Reshaping a minibinder against a Streptomyces anti-sigma factor antagonist

The target, an anti-sigma factor antagonist from Streptomyces (possibly one domain of it): MTHFPEAPGLASLPHGADEGITVSARPTADGTAVTIRGELDIVSAASLRTCLFQAITACADGGGLALDLSQVTFCDSTGLNVLLLARRRALGEHHTMVITAAGPQVTRLLETTGAAPLFTGTTRQLNSGENET

The starting binder, 89 residues long: MKKLLKRLYLQFYVVYQNLEEEVSPEQILVIPFIFRQIIEVLKSDSGSKAKYLRKKLEKKIKYMEKNSGDNDKEEFEEILEELKEVVND

Co-folded model of the target and the binder:
């Protein structure tokens, strides 16, 4: 694991404990369902990473992780980076990781960055950005 | 302008912190996205350091989009240092 070099002229990264994200995980027939709420950004990135890695470790053999991001109100590049790291970790432990629900802002970030296909395998809800009114 | 640039610096710094010894293809999706945002902010800065950095980032994005698996972590560290100089004046 690469150590964190100090960011010269900038303070150490903020502690995620000051940013209110909630990560809850529950077993399912097909693995683990993970519900995330709040903002996924530089403030919450460390907490998000820790929680997702714990969920991956606890996921039953042969199971997958299904991320419900419908209650995530904002995600920036640091939040997305954590999701991608968690996906790589899950794959390394022989689990799939998919996003089953996401709001329009998260969906657009995934599309703009080209990350959406990485999380769409069995997902049922990434078309929430559809303008269907 | 400097507040937004500082936030982008910290975003790139966190992403750099999470780079494995080999840059994964997934992380190469995030880095060009951050660089494009930095470039946009730097367009309003007429300083020579900002202009040089903007040009460097434009070249790096093009390289990364062509060569997703061949990225030099040392070059990212150089970009971090140059960006820090622009942030701090």
């Amino acid at each position: 694991m690469t150590h964190f070099p100090e960011a010269p002229g900038l303070a150490s990264l903020p502690h995620g404990a000051d940013e209110g994200i909630t990560v809850s995980a529950r077993p399912t027939a097909d693995g683990t369902a993970v519900t995330i709420r709040g903002e996924l950004d530089i403030v919450s990135a460390a907490s998000l990473r820790t929680c997702l890695f714990q969920a991956i470790t606890a996921c039953a053999d042969g199971g997958g992780l299904a991320l419900d991001l419908s209650q995530v109100t904002f995600c920036d590049s640091t939040g997305l980076n954590v999701l991608l790291l968690a996906r790589r970790r899950a794959l390394g432990e022989h689990h799939t990781m998919v996003i089953t629900a996401a709001g329009p802002q998260v969906t657009r970030l995934l599309e703009t960055t080209g990350a959406a296909p990485l999380f769409t395998g069995t997902t049922r809800q990434l078309n929430s950005g559809e303008n269907e009114t | 302008m400097k507040k937004l640039l500082k936030r982008l610096y910290l975003q790139f710094y966190v992403v750099y912190q999470n780079l494995e010894e080999e840059v994964s293809p997934e992380q190469i999706l995030v880095i060009p996205f951050i660089f494009r945002q930095i470039i946009e902010v730097l367009k309003s800065d007429s300083g020579s350091k900002a202009k040089y950095l903007r040009k460097k980032l434009e070249k790096k994005i093009k390289y990364m989009e062509k060569n997703s698996g061949d990225n030099d972590k040392e070059e990212f560290e150089e970009i971090l240092e140059e960006l820090k100089e622009v942030v701090n004046d």

The site is mostly helical. From the binder's first helix, Gln11, Val14, Val15 and Asn18 reach the target's Ile42, Asp76, Thr78, Asn81 and Leu85. The following loop meets the target's Arg88, and the second helix lies against a patch that includes the target's Ser77, Leu80, Arg87, Leu109, Thr113 and Ala115.

All structures and binding outcomes here are computed from models of the complex, not measured. Each step makes one mutation in the incumbent, the best binder so far, and is judged against it.

Should Phe33 to Leu be a priority when choosing binders to make? Prediction: no, binding falls sharply. Phe33, on the binder's second helix, rests against the target's Leu109, Thr112 and Thr113. With leucine, the model finds no reliable way to dock the binder. Leucine is also hydrophobic, so the broad, flat ring is probably what it lacks.

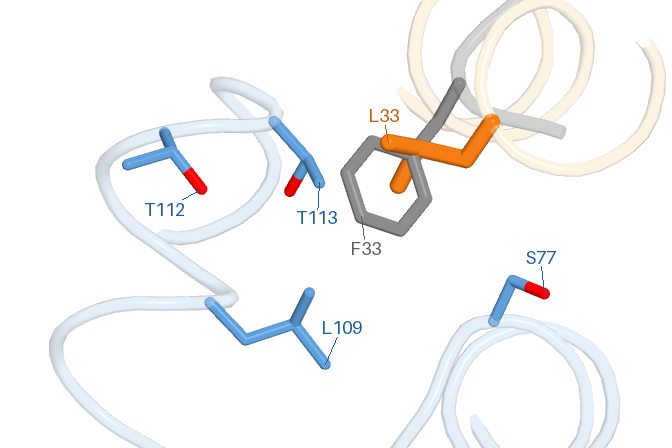
Phe33 to Leu, with the old side chain in gray, the new one in orange and the target's Ser77, Leu109, Thr112 and Thr113 in blue. Each close-up shows one of several predicted models, with close polar atoms joined by dashes; the text counts only contacts that most of the models share.

Does Glu26 to Gln push affinity up or down? Prediction: down, a long way. Glu26, early in the second helix, forms a salt bridge with the target's Arg87, and without it the binder's placement becomes uncertain. Glutamine has nearly the same shape but no charge, which suggests that the charge matters.

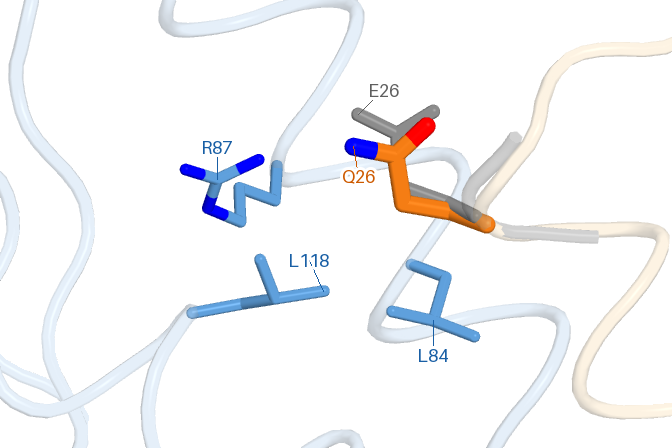
Glu26 to Gln, near the target's Leu84, Arg87 and Leu118.

How does Val30 to His rate as a change to binding? Prediction: very harmful, most likely. Val30 sits on the second helix against the target's Ser77, Leu80 and Asn81. The histidine variant yields no trustworthy complex, perhaps because a ring is too bulky for the space valine fills.

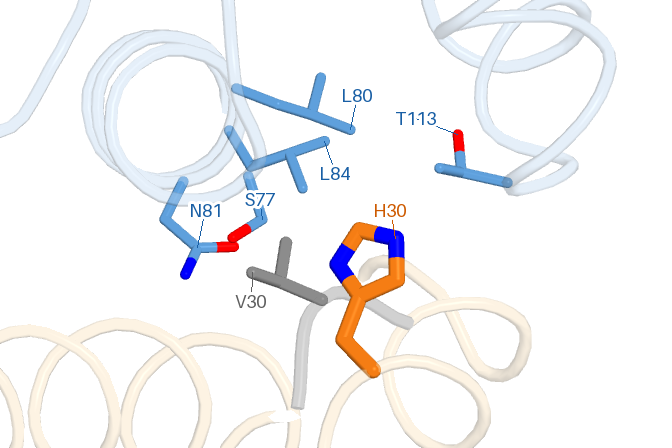
Val30 to His, with the target's Ser77, Leu80, Asn81, Leu84 and Thr113.

Is Ile34 to Thr worth prioritizing? Prediction: no, binding drops steeply. Ile34, one helical turn further along, leans on the target's Ser77, and with threonine the model cannot settle on a binding mode. Even opposite a serine, this position seems to need more nonpolar bulk than threonine offers.

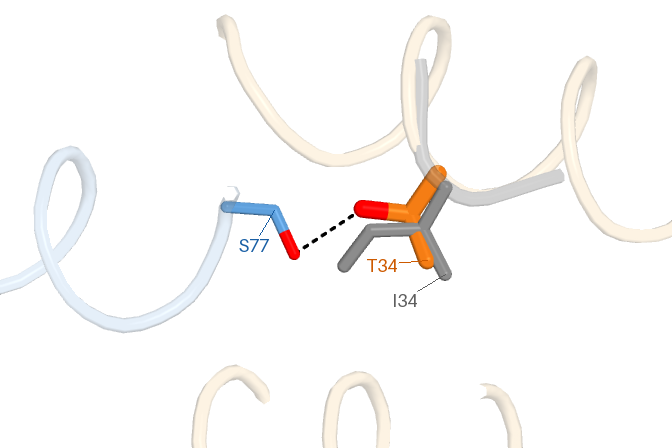
Ile34 to Thr, beside the target's Ser77.

Which way does Pro25 to Glu move affinity? Prediction: up. Pro25, at the start of the second helix, has no lasting contact with the target. Glutamate forms a salt bridge with the target's Arg87 and lies against Leu118. The binder shifts, and its Gln27 loses touch with the target's Leu85. Extra negative charge near the arginine plausibly outweighs that loss, and this variant becomes the incumbent.

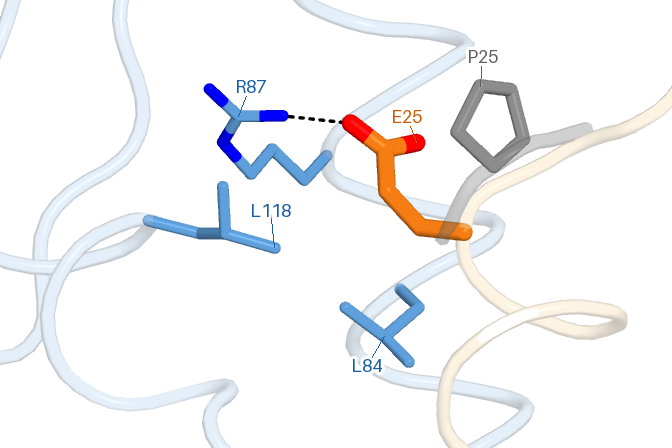
Pro25 to Glu, with the target's Leu84, Arg87 and Leu118.

What is the verdict on Val15 to Asp? Prediction: probably very harmful to binding. Val15, on the first helix, sits against the target's Asn81, whereas the aspartate variant has no dependable docked position. Aspartate can hydrogen-bond to asparagine in principle, but this spot may call for a compact nonpolar group.

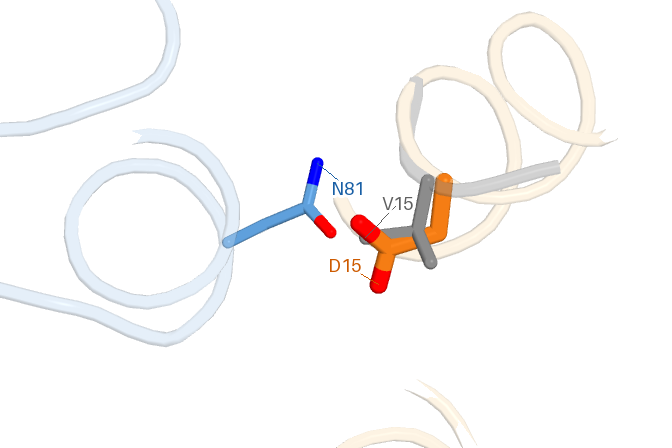
Val15 to Asp, laid onto the earlier design's pose, beside the target's Asn81.

Should Glu22 to Thr move up the queue? Prediction: no, binding falls. Glu22, in the loop between the first two helices, only grazes the target's Arg88, and threonine makes no stable contact. So light a touch explains little, though losing a negative charge near an arginine could contribute.

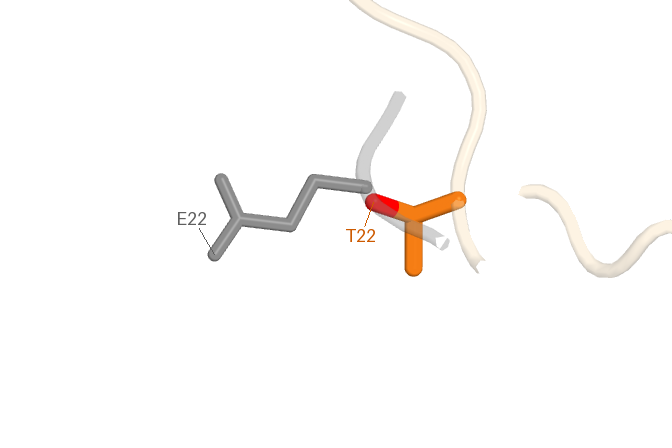
Glu22 to Thr, with no target residue close enough to draw.

Does Val15 to Met raise or lower affinity? Prediction: it lowers it greatly. Valine's contact with the target's Asn81 again gives way to a complex the model cannot place with confidence. Methionine is nonpolar but long, so taken with the aspartate result, both size and character appear to count here.

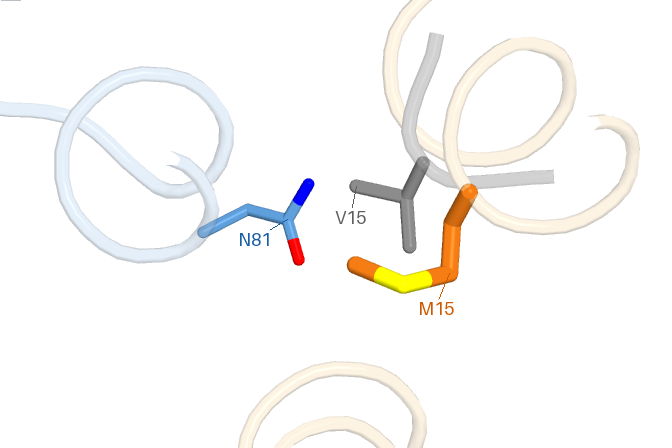
Val15 to Met, beside the target's Asn81.

How should we rate Val14 to Ile? Prediction: neutral for binding, most likely. On the first helix, Val14 touches the target's Ile42 and Thr78, while isoleucine keeps only Thr78. The similar branched side chain seems to be tolerated without adding anything, and the incumbent keeps valine.

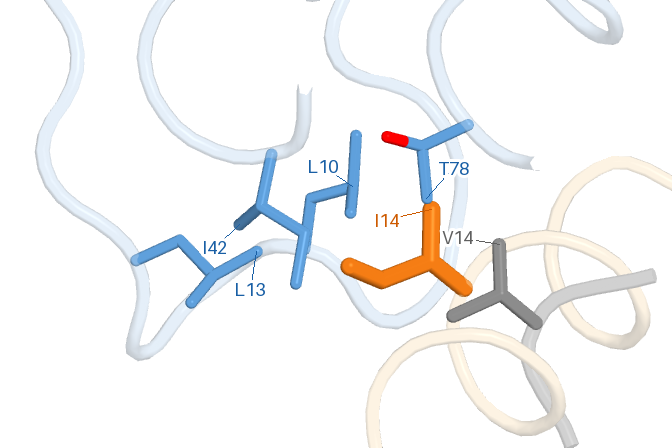
Val14 to Ile, with the target's Leu10, Leu13, Ile42 and Thr78.

Does Leu29 to Ile deserve priority? Prediction: no, binding weakens. Leu29, on the second helix, rests on the target's Ala115. Isoleucine keeps that contact and adds Leu84 and Thr113, so the contacts do not explain the decline. It branches right next to the backbone, which may suit this helical position less well.

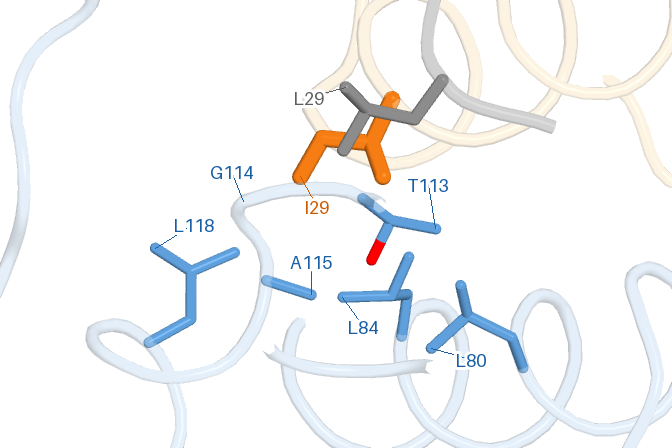
Leu29 to Ile, with the target's Leu80, Leu84, Thr113, Gly114, Ala115 and Leu118.

Will Phe33 to Tyr send affinity up or down? Prediction: neither, it seems. Tyrosine covers the target's Leu109, Thr112 and Thr113 just as phenylalanine does. That supports the idea that the aromatic ring does the work, with the hydroxyl making little difference. Phe33 stays.

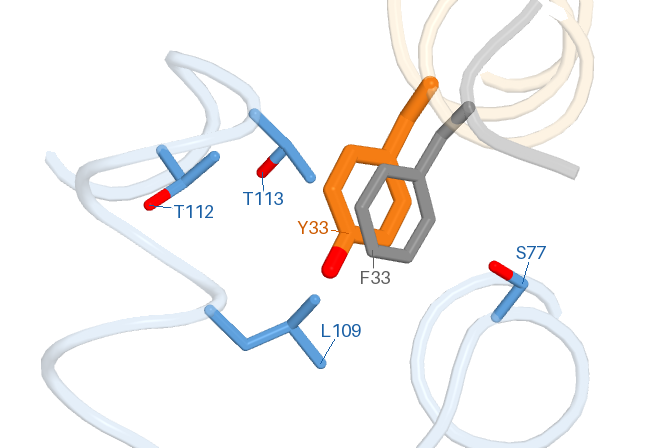
Phe33 to Tyr, with the target's Ser77, Leu109, Thr112 and Thr113.

How does Ile34 to Leu rate? Prediction: probably neutral for binding. Both side chains lie against the target's Ser77. Set beside the threonine result, this suggests that hydrophobic bulk matters more here than exact branching. The incumbent retains isoleucine.

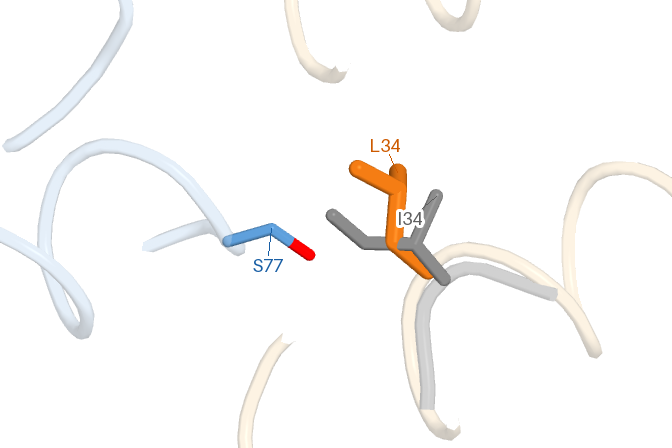
Ile34 to Leu, beside the target's Ser77.

Should Glu20 to Lys be high on the list to make? Prediction: no, binding falls heavily. Glu20, in the loop, forms a salt bridge with the target's Arg88. Lysine holds on to nothing, and the binder moves. Its Gln11 switches hydrogen bond from the target's Asp76 to Ser77, while its Val14 and Val15 leave Thr78 and Asn81. New backbone hydrogen bonds, from the binder's Glu26 to Arg88 and its Gln27 to Asn81, do not appear to compensate. Reversing the charge opposite an arginine is the likely cause.

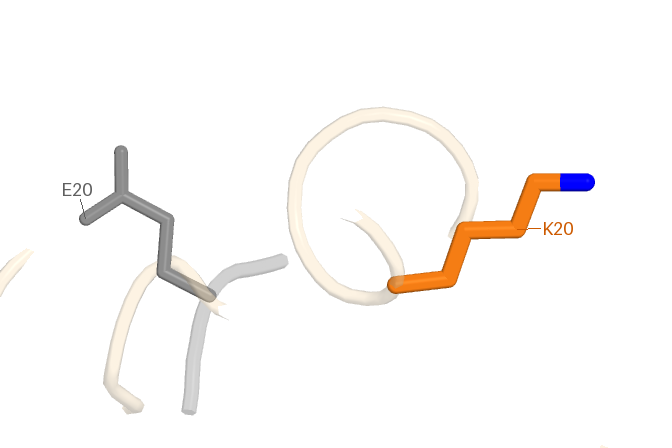
Glu20 to Lys, with the old binder laid onto the new pose and no target residue close enough to draw.

Does Asn18 to Asp push affinity up or down? Prediction: up. In the incumbent, Asn18 on the first helix hydrogen-bonds to the target's Arg49 and touches Leu85. Aspartate keeps Leu85, turns the Arg49 link into a salt bridge and adds a hydrogen bond to the target's Asn81. It brings a complementary charge in almost the same shape, which probably accounts for the gain. The new incumbent carries Asp18 along with Glu25.

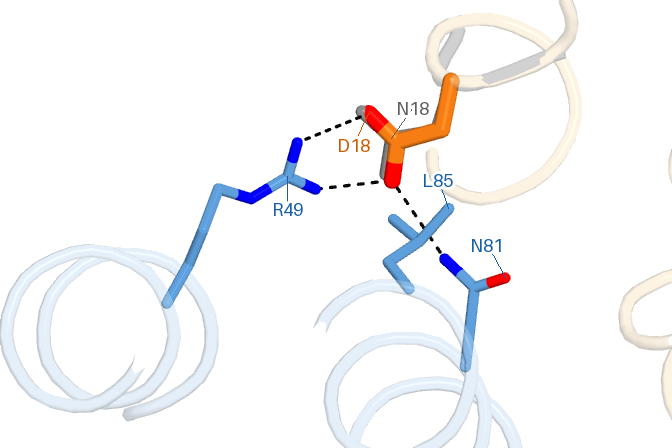
Asn18 to Asp, with the target's Arg49, Asn81 and Leu85.

What should we make of Phe33 to Met? Prediction: very harmful to binding, most likely. Methionine still reaches the target's Leu109 and Thr113 but trades Thr112 for Ser77. The binder shifts, and its Val14 comes away from the target's Thr78. A flexible chain apparently cannot hold the binder in place as a ring does.

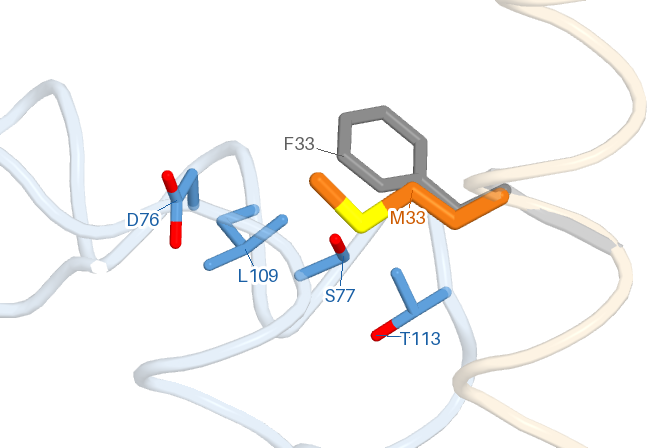
Phe33 to Met, with the old binder laid onto the new pose, near the target's Asp76, Ser77, Leu109 and Thr113.

Is Val30 to Trp one to prioritize? Prediction: no, binding drops sharply. Val30 now nestles against the target's Ser77 and Leu80, and tryptophan leaves no credible docked arrangement. Its large double ring probably cannot fit between the two proteins.

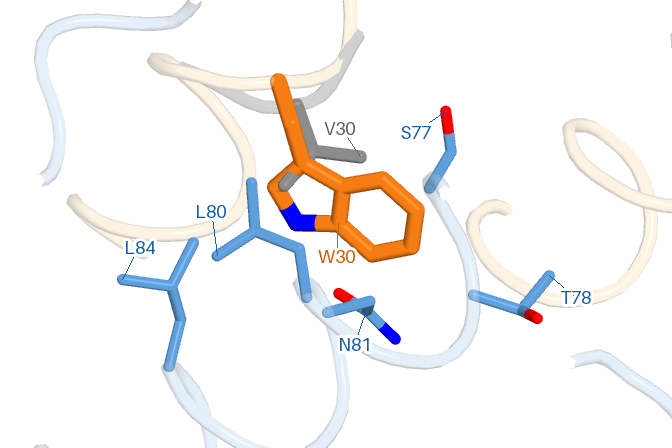
Val30 to Trp, laid onto the earlier design's pose, with the target's Ser77, Thr78, Leu80, Asn81 and Leu84.

Which way does Val30 to Tyr take affinity? Prediction: far down. Valine's fit against the target's Ser77 and Leu80 is once more replaced by an uncertain complex. Histidine, tryptophan and tyrosine differ in polarity but all outsize valine, which points to crowding.

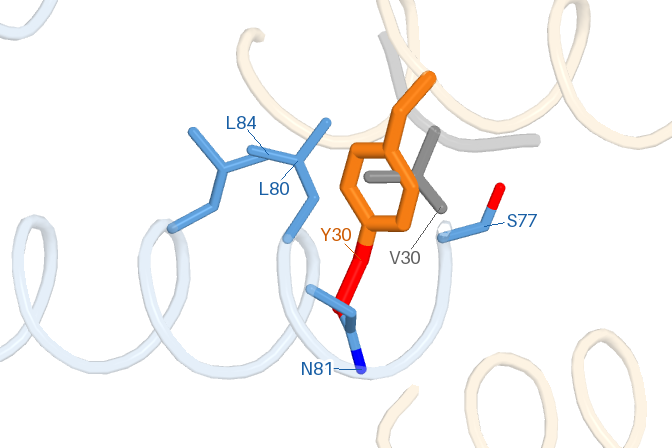
Val30 to Tyr, with the target's Ser77, Leu80, Asn81 and Leu84.

How does Glu75 to Asp rate as a modification? Prediction: beneficial to binding, most likely. The position is on the binder's fourth helix, and neither side chain makes lasting contact with the target, so the interface offers no explanation. Asp75 joins Asp18 and Glu25 in the incumbent.

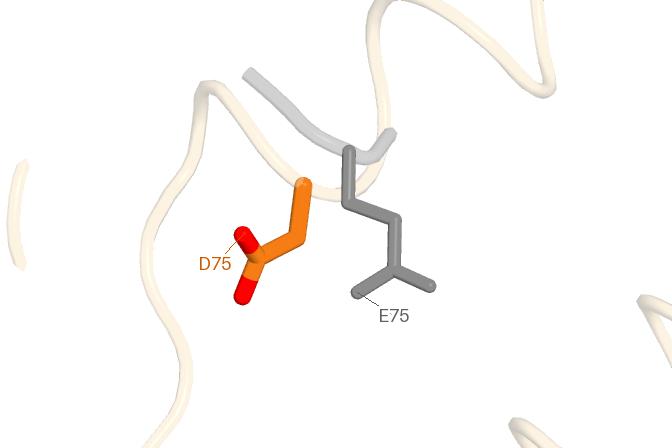
Glu75 to Asp, with no target residue close enough to draw.

Should Leu29 to Thr get priority? Prediction: no, binding falls a great deal. Where leucine sits against the target's Ala115, threonine only brushes Leu84, Thr113, Ala115 and Leu118, although the binder's Glu26 gains a contact with Leu84. Threonine branches near the backbone like isoleucine and is also smaller and more polar, which may explain the larger loss on this mostly nonpolar patch.

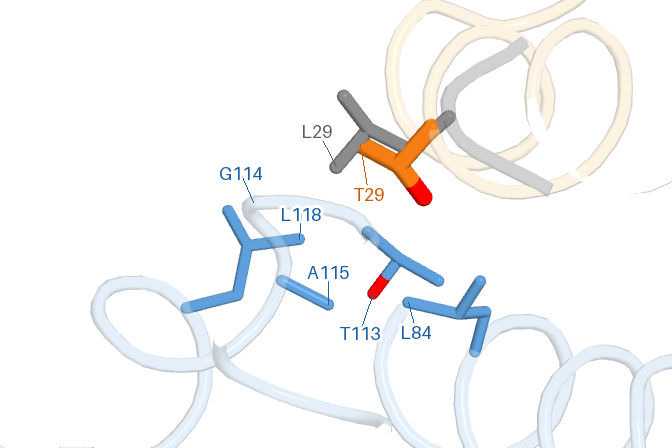
Leu29 to Thr, with the target's Leu84, Thr113, Gly114, Ala115 and Leu118.

The best design overall combines Asn18 to Asp, Pro25 to Glu and Glu75 to Asp. It is predicted to bind far better than the starting binder, with a confidently modelled interface.

Its sequence: MKKLLKRLYLQFYVVYQDLEEEVSEEQILVIPFIFRQIIEVLKSDSGSKAKYLRKKLEKKIKYMEKNSGDNDKEDFEEILEELKEVVND

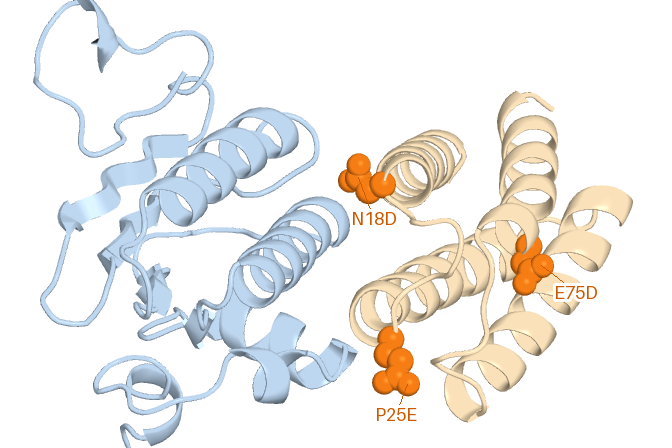
The whole final complex, with the target in pale blue, the binder in pale orange and the side chains that differ from the start as orange spheres.

For this target, the predictions favor acidic binder residues facing its arginines: Asp18 for Arg49, Glu20 for Arg88 and Glu26 for Arg87. They also favor the binder's Glu25 and Asp75, though neither keeps a steady target contact in the final model, where Glu26 is the residue touching Arg87 and Leu118. The binder's Gln11 and Gln27 supply hydrogen bonds to the target's Asp76 and Asn81, but neither was varied.

The rest of the modelled interface depends on nonpolar side chains of the right shape. The binder does best with phenylalanine or tyrosine at 33, against the target's Leu109, Thr112 and Thr113, and with compact valines at 15 and 30, against Asn81 and against Ser77 and Leu80. Leucine suits 29, valine or isoleucine suits 14, and isoleucine or leucine suits 34. The predictions argue against neutralizing Glu26, reversing the charge of Glu20 or trading Glu22 for threonine, and against bulky rings at 30, nonaromatic residues at 33, aspartate or methionine at 15, isoleucine at 29 and threonine at 29 or 34.